The target was the HEPN domain-containing protein from a Candidatus Woesearchaeota archaeon.

Target sequence: MNWDELLNKGIVRKTFPDKLLADSLIQESAKKLRTIRKIAIDSDSAGMIIVELYEALREICEAIAINKGFKIYTHEAITCFIKEILGEDLISAKFDRYRKIRNGADYYGESPEIGETQKASLEIPRLINDLEKYLR

Starting binder: SLSLAAALGPEGQEAENRLDNAIMDILIPIYQARMEEKRRERERNGQGDEQEYADLAADRAEMQRIFLAIKSALLQ

Folding the sequences together gives this model.
């Protein structure tokens, strides 16, 4: 589903930009990253950590959208936003991959390998850093 | 009610979404210009975060009222 279809279906809506909400989302994302750094990645924690890493990334994407005057109601629509509105094909593909990994871990009881969570713990902060130019 | 969805089902919902988005295309630039004007005024007056928060909340509330007034007029 493309961006125009998402708007027509109401999955994305145009809203007044909301700096305070966007700033709150940015703060929650940073808080998650700081908290995760304090937790050892092992077989017990890997699933929970990759879910929270994904949520930190999703919150940054939502903050960017809110500052641009968009309210996005599904995680899949965020993939479209990154690709079609931000023009970030690579970041969009990585976001979509982490969304699917998160869904497997959270909804289907699939445990990620510790190595996958270790990779995410390095890559997701880099994706967030690359996206920070859209928050200014 | 300002709901085309209630009157026409899925096609009415999509028409209402397009109407809402069209109104917002007009109002968002006006909101942004007003927020920039108030930001400059806060700088000139040495005003801080409490006034920024008050300005943001007031402008959003006013723009929401204007949105509803325009939508109501267009659906008459």
């Amino acid at each position: 589903m493309n961006w125009d279809e998402l708007l027509n279906k109401g999955i994305v809506r145009k809203t007044f930009p909301d700096k305070l909400l966007a700033d709150s989302l940015i703060q929650e994302s940073a808080k998650k990253l700081r908290t995760i750094r304090k937790i050892a990645i092992d077989s017990d924690s890997a699933g929970m950590i990759i879910v929270e890493l994904y949520e930190a990334l999703r919150e940054i994407c939502e903050a960017i959208a809110i500052n641009k005057g968009f309210k996005i109601y599904t995680h899949e629509a965020i993939t479209c936003f990154i690709k079609e509105i931000l023009g970030e094909d690579l970041i969009s593909a990585k976001f979509d991959r982490y969304r699917k990994i998160r869904n497997g871990a959270d909804y289907y009881g699939e445990s990620p390998e510790i190595g996958e969570t270790q990779k995410a713990s390095l890559e997701i902060p880099r994706l967030i850093n690359d996206l920070e130019k859209y928050l200014r | 009610s300002l709901s085309l969805a209630a009157a026409l089902g899925p096609e009415g919902q999509e028409a209402e979404n397009r109407l809402d988005n069209a109104i917002m295309d007009i109002l968002i630039p006006i909101y942004q210009a007003r927020m920039e004007e108030k930001r400059r005024e806060r700088e000139r007056n040495g005003q801080g975060d409490e006034q920024e928060y008050a300005d943001l909340a007031a402008d959003r509330a006013e723009m929401q009222r204007i949105f509803l007034a325009i939508k109501s007029a267009l659906l008459q």

All structures and binding effects here were computed, not measured.

In this model, round 1 (M24I, Y31F, L56H) appeared to leave the binder better at binding the target. On binder helix 2, I24 kept methionine's contacts with target K14, T15 and F16, while F31 still lay against target F16 and P17 but lost tyrosine's hydrogen bond to the P17 backbone. On helix 3, H56 gave up leucine's contact with target L20 and hydrogen-bonded to the backbone of target P17 and K19. A polar ring may have suited that backbone, though no change was tested alone. All three entered the baseline.

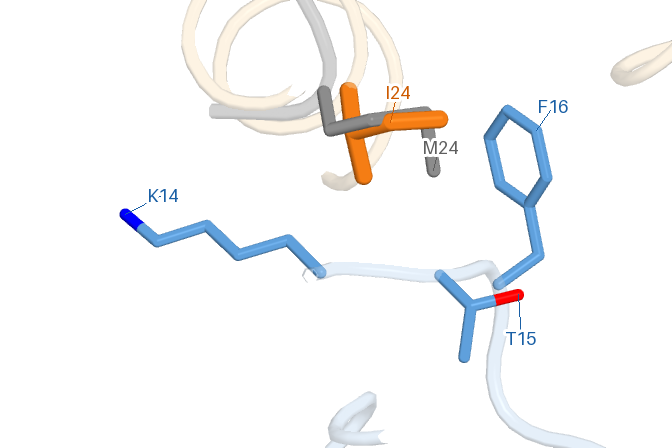
M24I beside target K14, T15 and F16, with the old side chain gray, the new one orange and target residues blue. Throughout, dashed lines are the polar contacts of just the one model drawn; only those that persist from model to model count as bonds in the text.

Let's talk about round 2: Q13E, E14D, N17K and F31E. These were predicted to hurt binding badly, and no reliable pose emerged. In the baseline, binder E14 formed a salt bridge with target K9, and N17 hydrogen-bonded to the target N8 backbone. Disturbing these while putting a charge against nonpolar target F16 and P17 was a plausible cause.

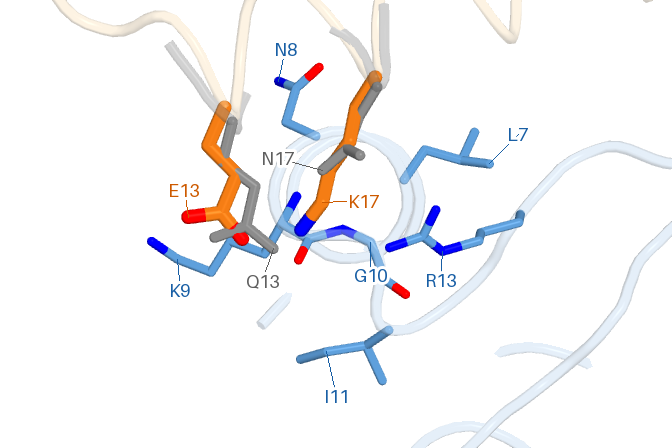
N17K and Q13E laid onto the earlier pose, near target N8, K9 and R13.

Round 3, I28M, D49Q, E62S and Q64N in the binder, strengthened predicted binding. Isoleucine 28 had touched only target F16, whereas the longer, flexible methionine also reached P17. Binder N64 sat more closely against F16, Q49 removed a negative charge near target D23, and S62 made no lasting contact. Better coverage of F16 and P17 may have helped, although binder F67 lost its contact with F16. All four joined the baseline.

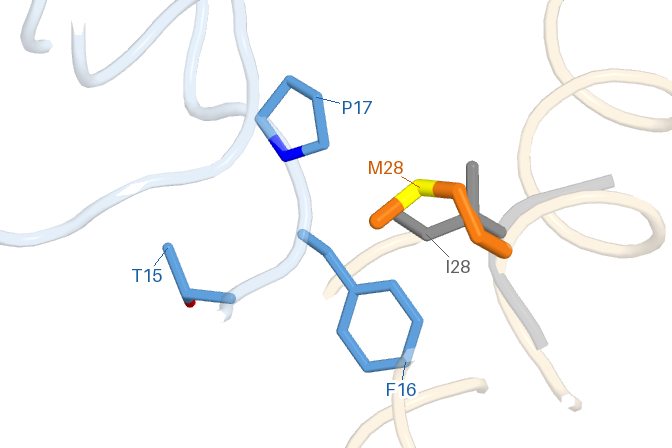
I28M beside target T15, F16 and P17.

In the model, round 4 (D25E, F31A, M63I, N64D) left the binder much worse at binding. E25 kept the salt bridge to target K14 and I63 still met target F16, but the small A31 lost target P17 and D64 only grazed F16. Binder R60 also lost its salt bridge to target D18. Thinner packing and that missing charge pair probably both mattered, and the baseline stayed.

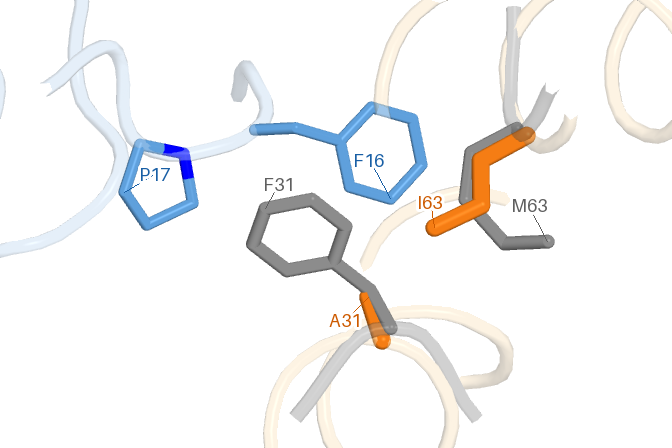
F31A and M63I beside target F16 and P17.

Round 5 brought I24M, M28I, Q49D and H56Q, which were predicted to hurt binding. The first three restored starting residues, with I28 trading target P17 for T15. Q56 hydrogen-bonded to the backbone of target P17 and K19, where the baseline's H56 by then only rested against K19. Those bonds evidently did not offset the rest, which included binder N21 losing its hydrogen bond to the target K14 backbone.

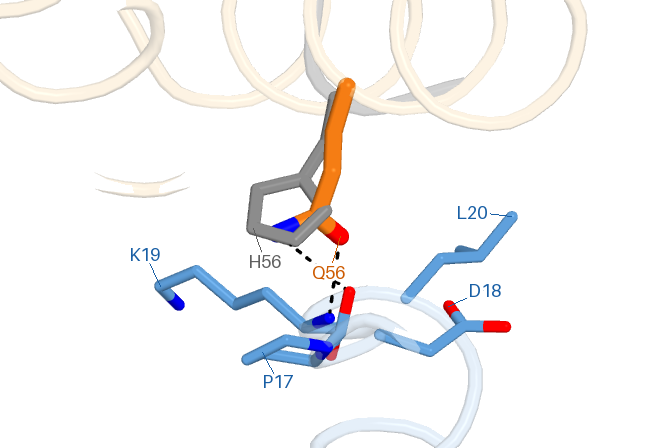
H56Q beside target P17, D18, K19 and L20.

Round 6, R18Q, D25N and Q49D in the binder, greatly weakened predicted binding. Q18 gained a hydrogen bond to target N8, and D49 lost a faint contact with target D23. N25 still touched target K14, but a neutral hydrogen bond replaced the salt bridge. This suggested that the lysine favored an acidic partner, although D25N was not isolated.

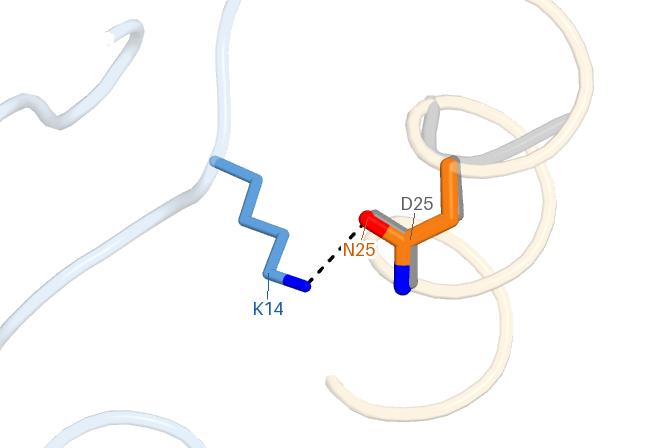
D25N beside target K14.

In this model, round 7 (E14I, F31H, R39K, N64D) appeared to leave binding about the same, so the baseline was kept. Binder I14 lost the salt bridge to target K9, H31 held target F16 but not P17, D64 only brushed F16, and K39 stayed clear of the target. The K9 pairing therefore seemed dispensable, and N64D alone was unlikely to explain round 4.

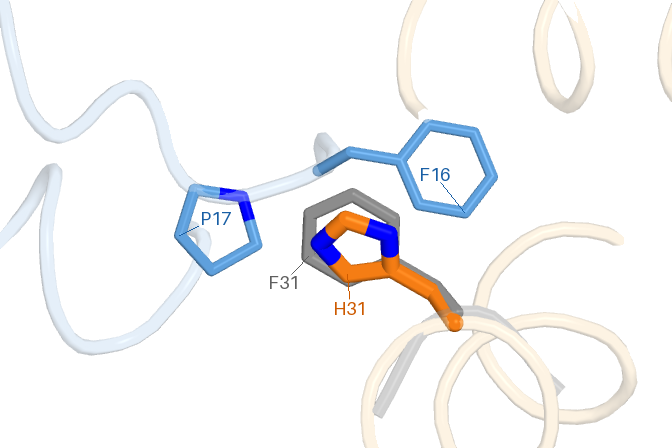
F31H beside target F16 and P17.

Next came round 8, with N17Q, I24V, E52N and Y53I, predicted to hurt binding severely. The longer Q17 left the target N8 backbone for target G10 and R13. The smaller V24 no longer reached target F16, and N52 hardly met target K19. I53 kept target L20 but lost tyrosine's contact with K19 and its hydrogen bond to target D23. Losses on both binder helices may have added up.

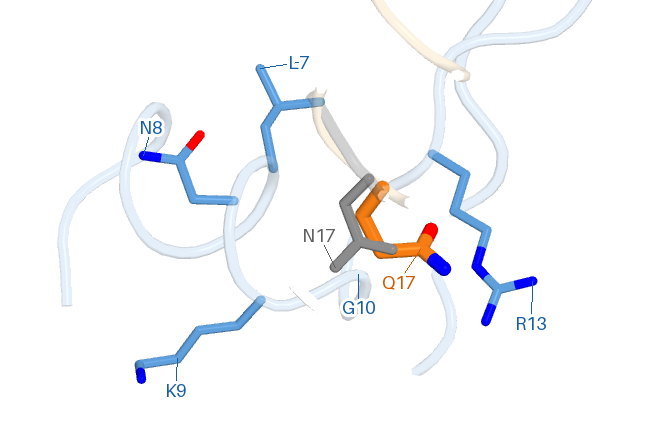
N17Q among target L7, N8, K9, G10 and R13.

Round 9, N17Q, Y53M and M63W in the binder, sharply weakened modelled binding. Q17 again moved to target G10 and R13, and M53 covered target K19 and L20 but had no hydroxyl for D23. The bulky W63 touched target F16, while binder N64 lost that contact. As in round 8, the hydrogen bonds to the target N8 backbone and D23 vanished together, so their roles could not be separated.

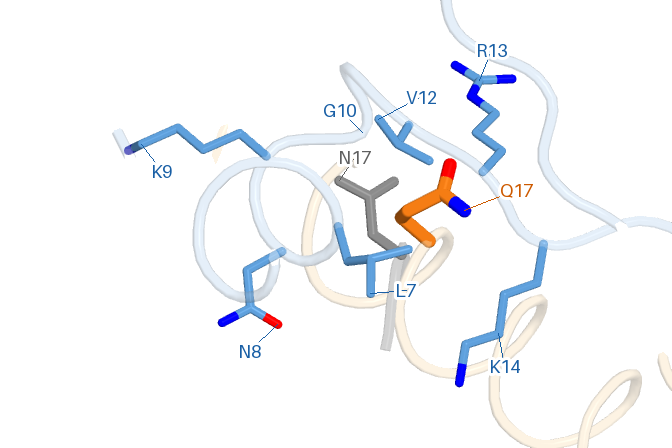
N17Q beside the target stretch from L7 to K14, including N8, G10 and R13.

In the model, round 10 (I24D, D25G, L27Q, R60Q) left the binder far worse at binding, without a dependable pose. Binder I24 and L27 had given target F16 nonpolar neighbors, and both became polar. D25 and R60 had formed salt bridges with target K14 and D18, which glycine and glutamine could not replace. Any of these could have contributed.

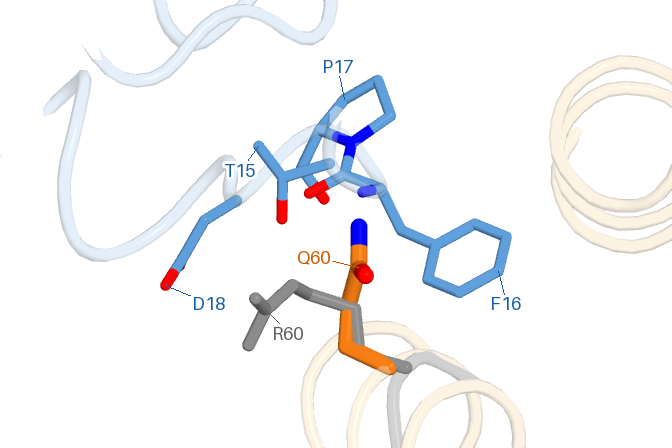
R60Q laid onto the earlier pose, near target T15, F16, P17 and D18.

Consider round 11: N17W, F31Y, Y53V and R60S. These were predicted to hurt binding greatly. W17 lay against target K9, G10 and R13 without the hydrogen bond to N8, and V53 retained only target L20. Y31 kept the ring contacts with target F16 and P17. S60 was too short to reproduce arginine's salt bridge to target D18 or its hydrogen bonds to the F16 and P17 backbone. The missing polar anchors were the likely cost.

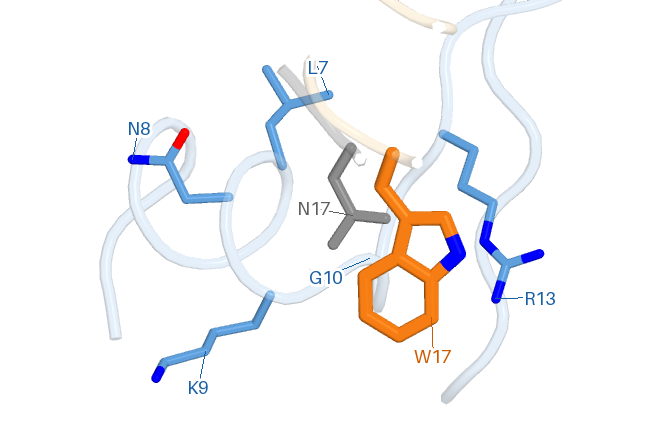
N17W among target L7, N8, K9, G10 and R13.

Round 12, L4A, N21Q and N64Q in the binder, weakened predicted binding. Position 4 on helix 1 had no stable target contact, and Q64 still met target F16. Q21 shifted its hydrogen bond from the backbone of target K14 to that of L7, and binder I24 lost target T15. Asparagine's shorter reach seemed the better fit at 21.

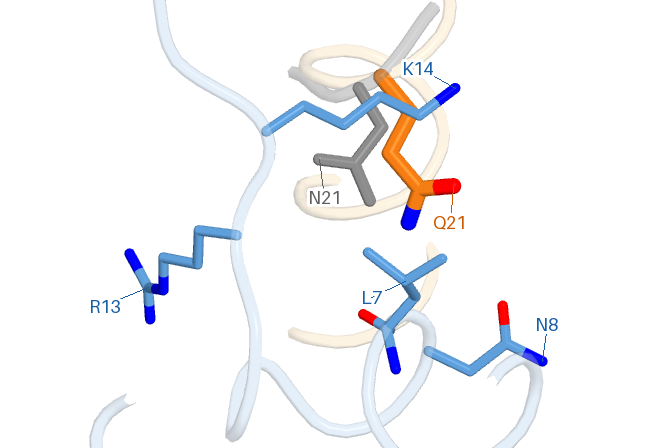
N21Q beside target L7, N8, R13 and K14.

In this model, round 13 (I24A, M28I, H56D) appeared to leave the binder worse at binding. A24 reached only target K14, while I28 touched target K14, T15 and F16 but lost P17. D56 hydrogen-bonded to the target K19 backbone but put a negative charge near target D18. Both repulsion and reduced packing were plausible causes.

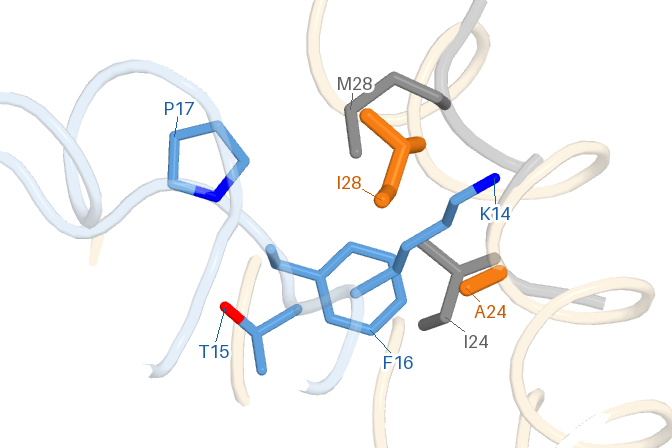
M28I and I24A beside target K14, T15, F16 and P17.

Round 14 combined E14I, I24M, Y53I and H56D, which were predicted to hurt binding badly and gave no trustworthy pose. Each had appeared earlier in a variant that did dock. Losing the binder's links to target K9 and D23 while placing an acid near target D18 may have been too much at once.

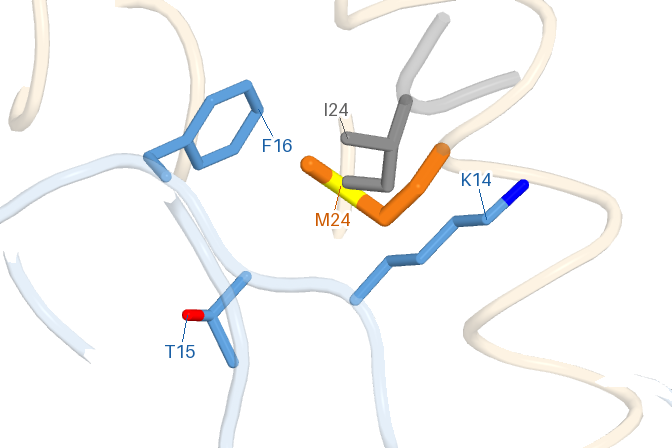
I24M beside target K14, T15 and F16.

Round 15, L4R, I24A, M28I and Q49E in the binder, weakened computed binding. R4 made no lasting contact, and A24 and I28 repeated the pattern of round 13, here without H56D. E49 brought a like charge near target D23, and binder N21 lost its bond to the target K14 backbone. A new salt bridge between binder E52 and target K19 apparently did not compensate.

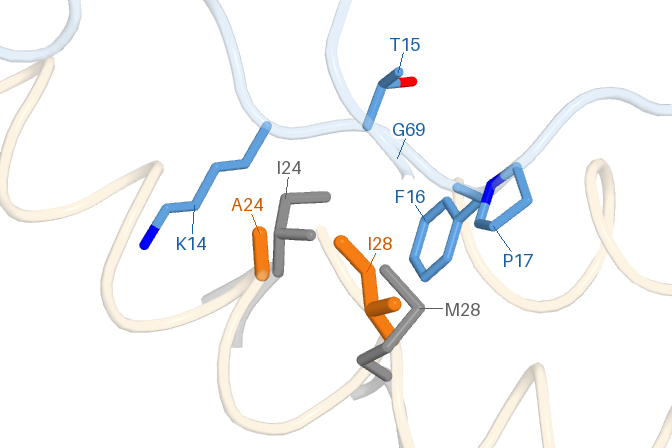
M28I and I24A near target K14, T15, F16, P17 and G69.

In the model, round 16 (M28R, Y53H, R60Y, N64H) left the binder worse at binding. R28 exchanged contact with target F16 for hydrogen bonds to the backbone of target T15 and G69. H53 kept only target L20, and H64 scarcely reached F16. Y60 lay against F16 and target D18 without arginine's salt bridge or hydrogen bonds. The new bonds, including one from binder H56 to D18, may have limited the damage.

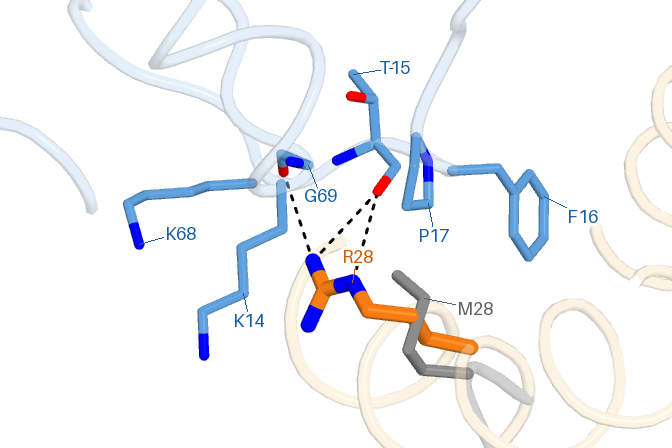
M28R near target T15, F16, P17 and G69.

Let's turn to round 17: D25Y, H56D, R60F and M63T. These were predicted to hurt binding severely, and the binder found no convincing pose. The changes removed the partners of target K14 and D18, put an acid near D18 and shortened a side chain that had covered target F16. Poor charge matching was a likely contributor.

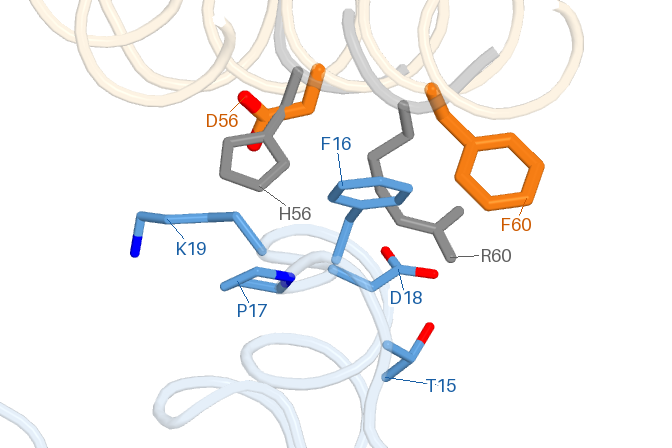
R60F and H56D laid onto the earlier pose, near target F16, P17, D18 and K19.

Round 18, N21Y, D25Q, L27I and F31L in the binder, greatly weakened predicted binding, with no reliable pose. Binder N21 and D25 had held target K14 by its backbone and its charge, while L27 and F31 had flanked target F16. Since the latter two stayed nonpolar, losing the grip on K14 seemed the likelier cause.

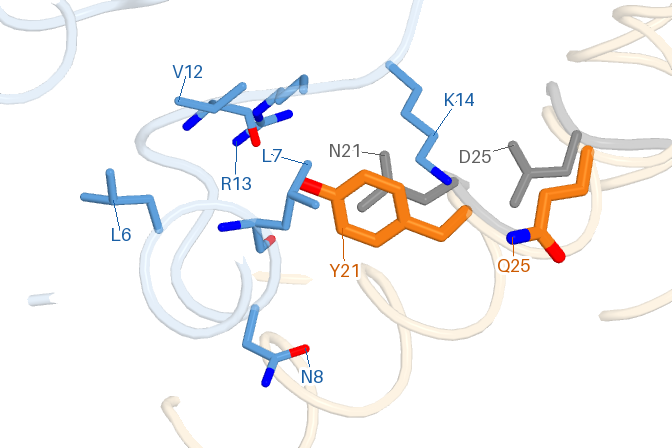
N21Y and D25Q laid onto the earlier pose, near target L7, N8, R13 and K14.

The best design was the round 3 baseline, carrying M24I, I28M, Y31F, D49Q, L56H, E62S and Q64N. It had a confidently modelled interface and was predicted to bind better than the start.

Final binder: SLSLAAALGPEGQEAENRLDNAIIDILMPIFQARMEEKRRERERNGQGQEQEYADHAADRASMNRIFLAIKSALLQ

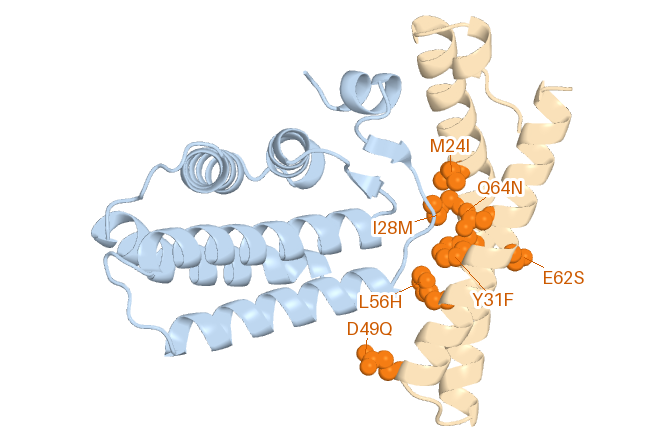
The whole final complex, with the target pale blue, the binder pale orange and side chains that differ from the start as orange spheres.

Overall, the predictions favored surrounding target F16 and P17 with sizeable nonpolar side chains: binder I24, L27, M28, F31 and M63, with N64 alongside. Around this patch they favored an acid at binder 25 for target K14, arginine at 60 for target D18 and the nearby backbone, and asparagines at 17 and 21 for the backbone of target N8 and K14. Tyrosine at 53 suited target K19, L20 and D23, with histidine at 56 beside K19. Because changes always came in groups, these preferences remained inferences. The predictions argued against shrinking 24 or 31, lengthening 17 or 21, removing the charge at 25 or 60, and placing acids at 49 or 56 near target D23 and D18.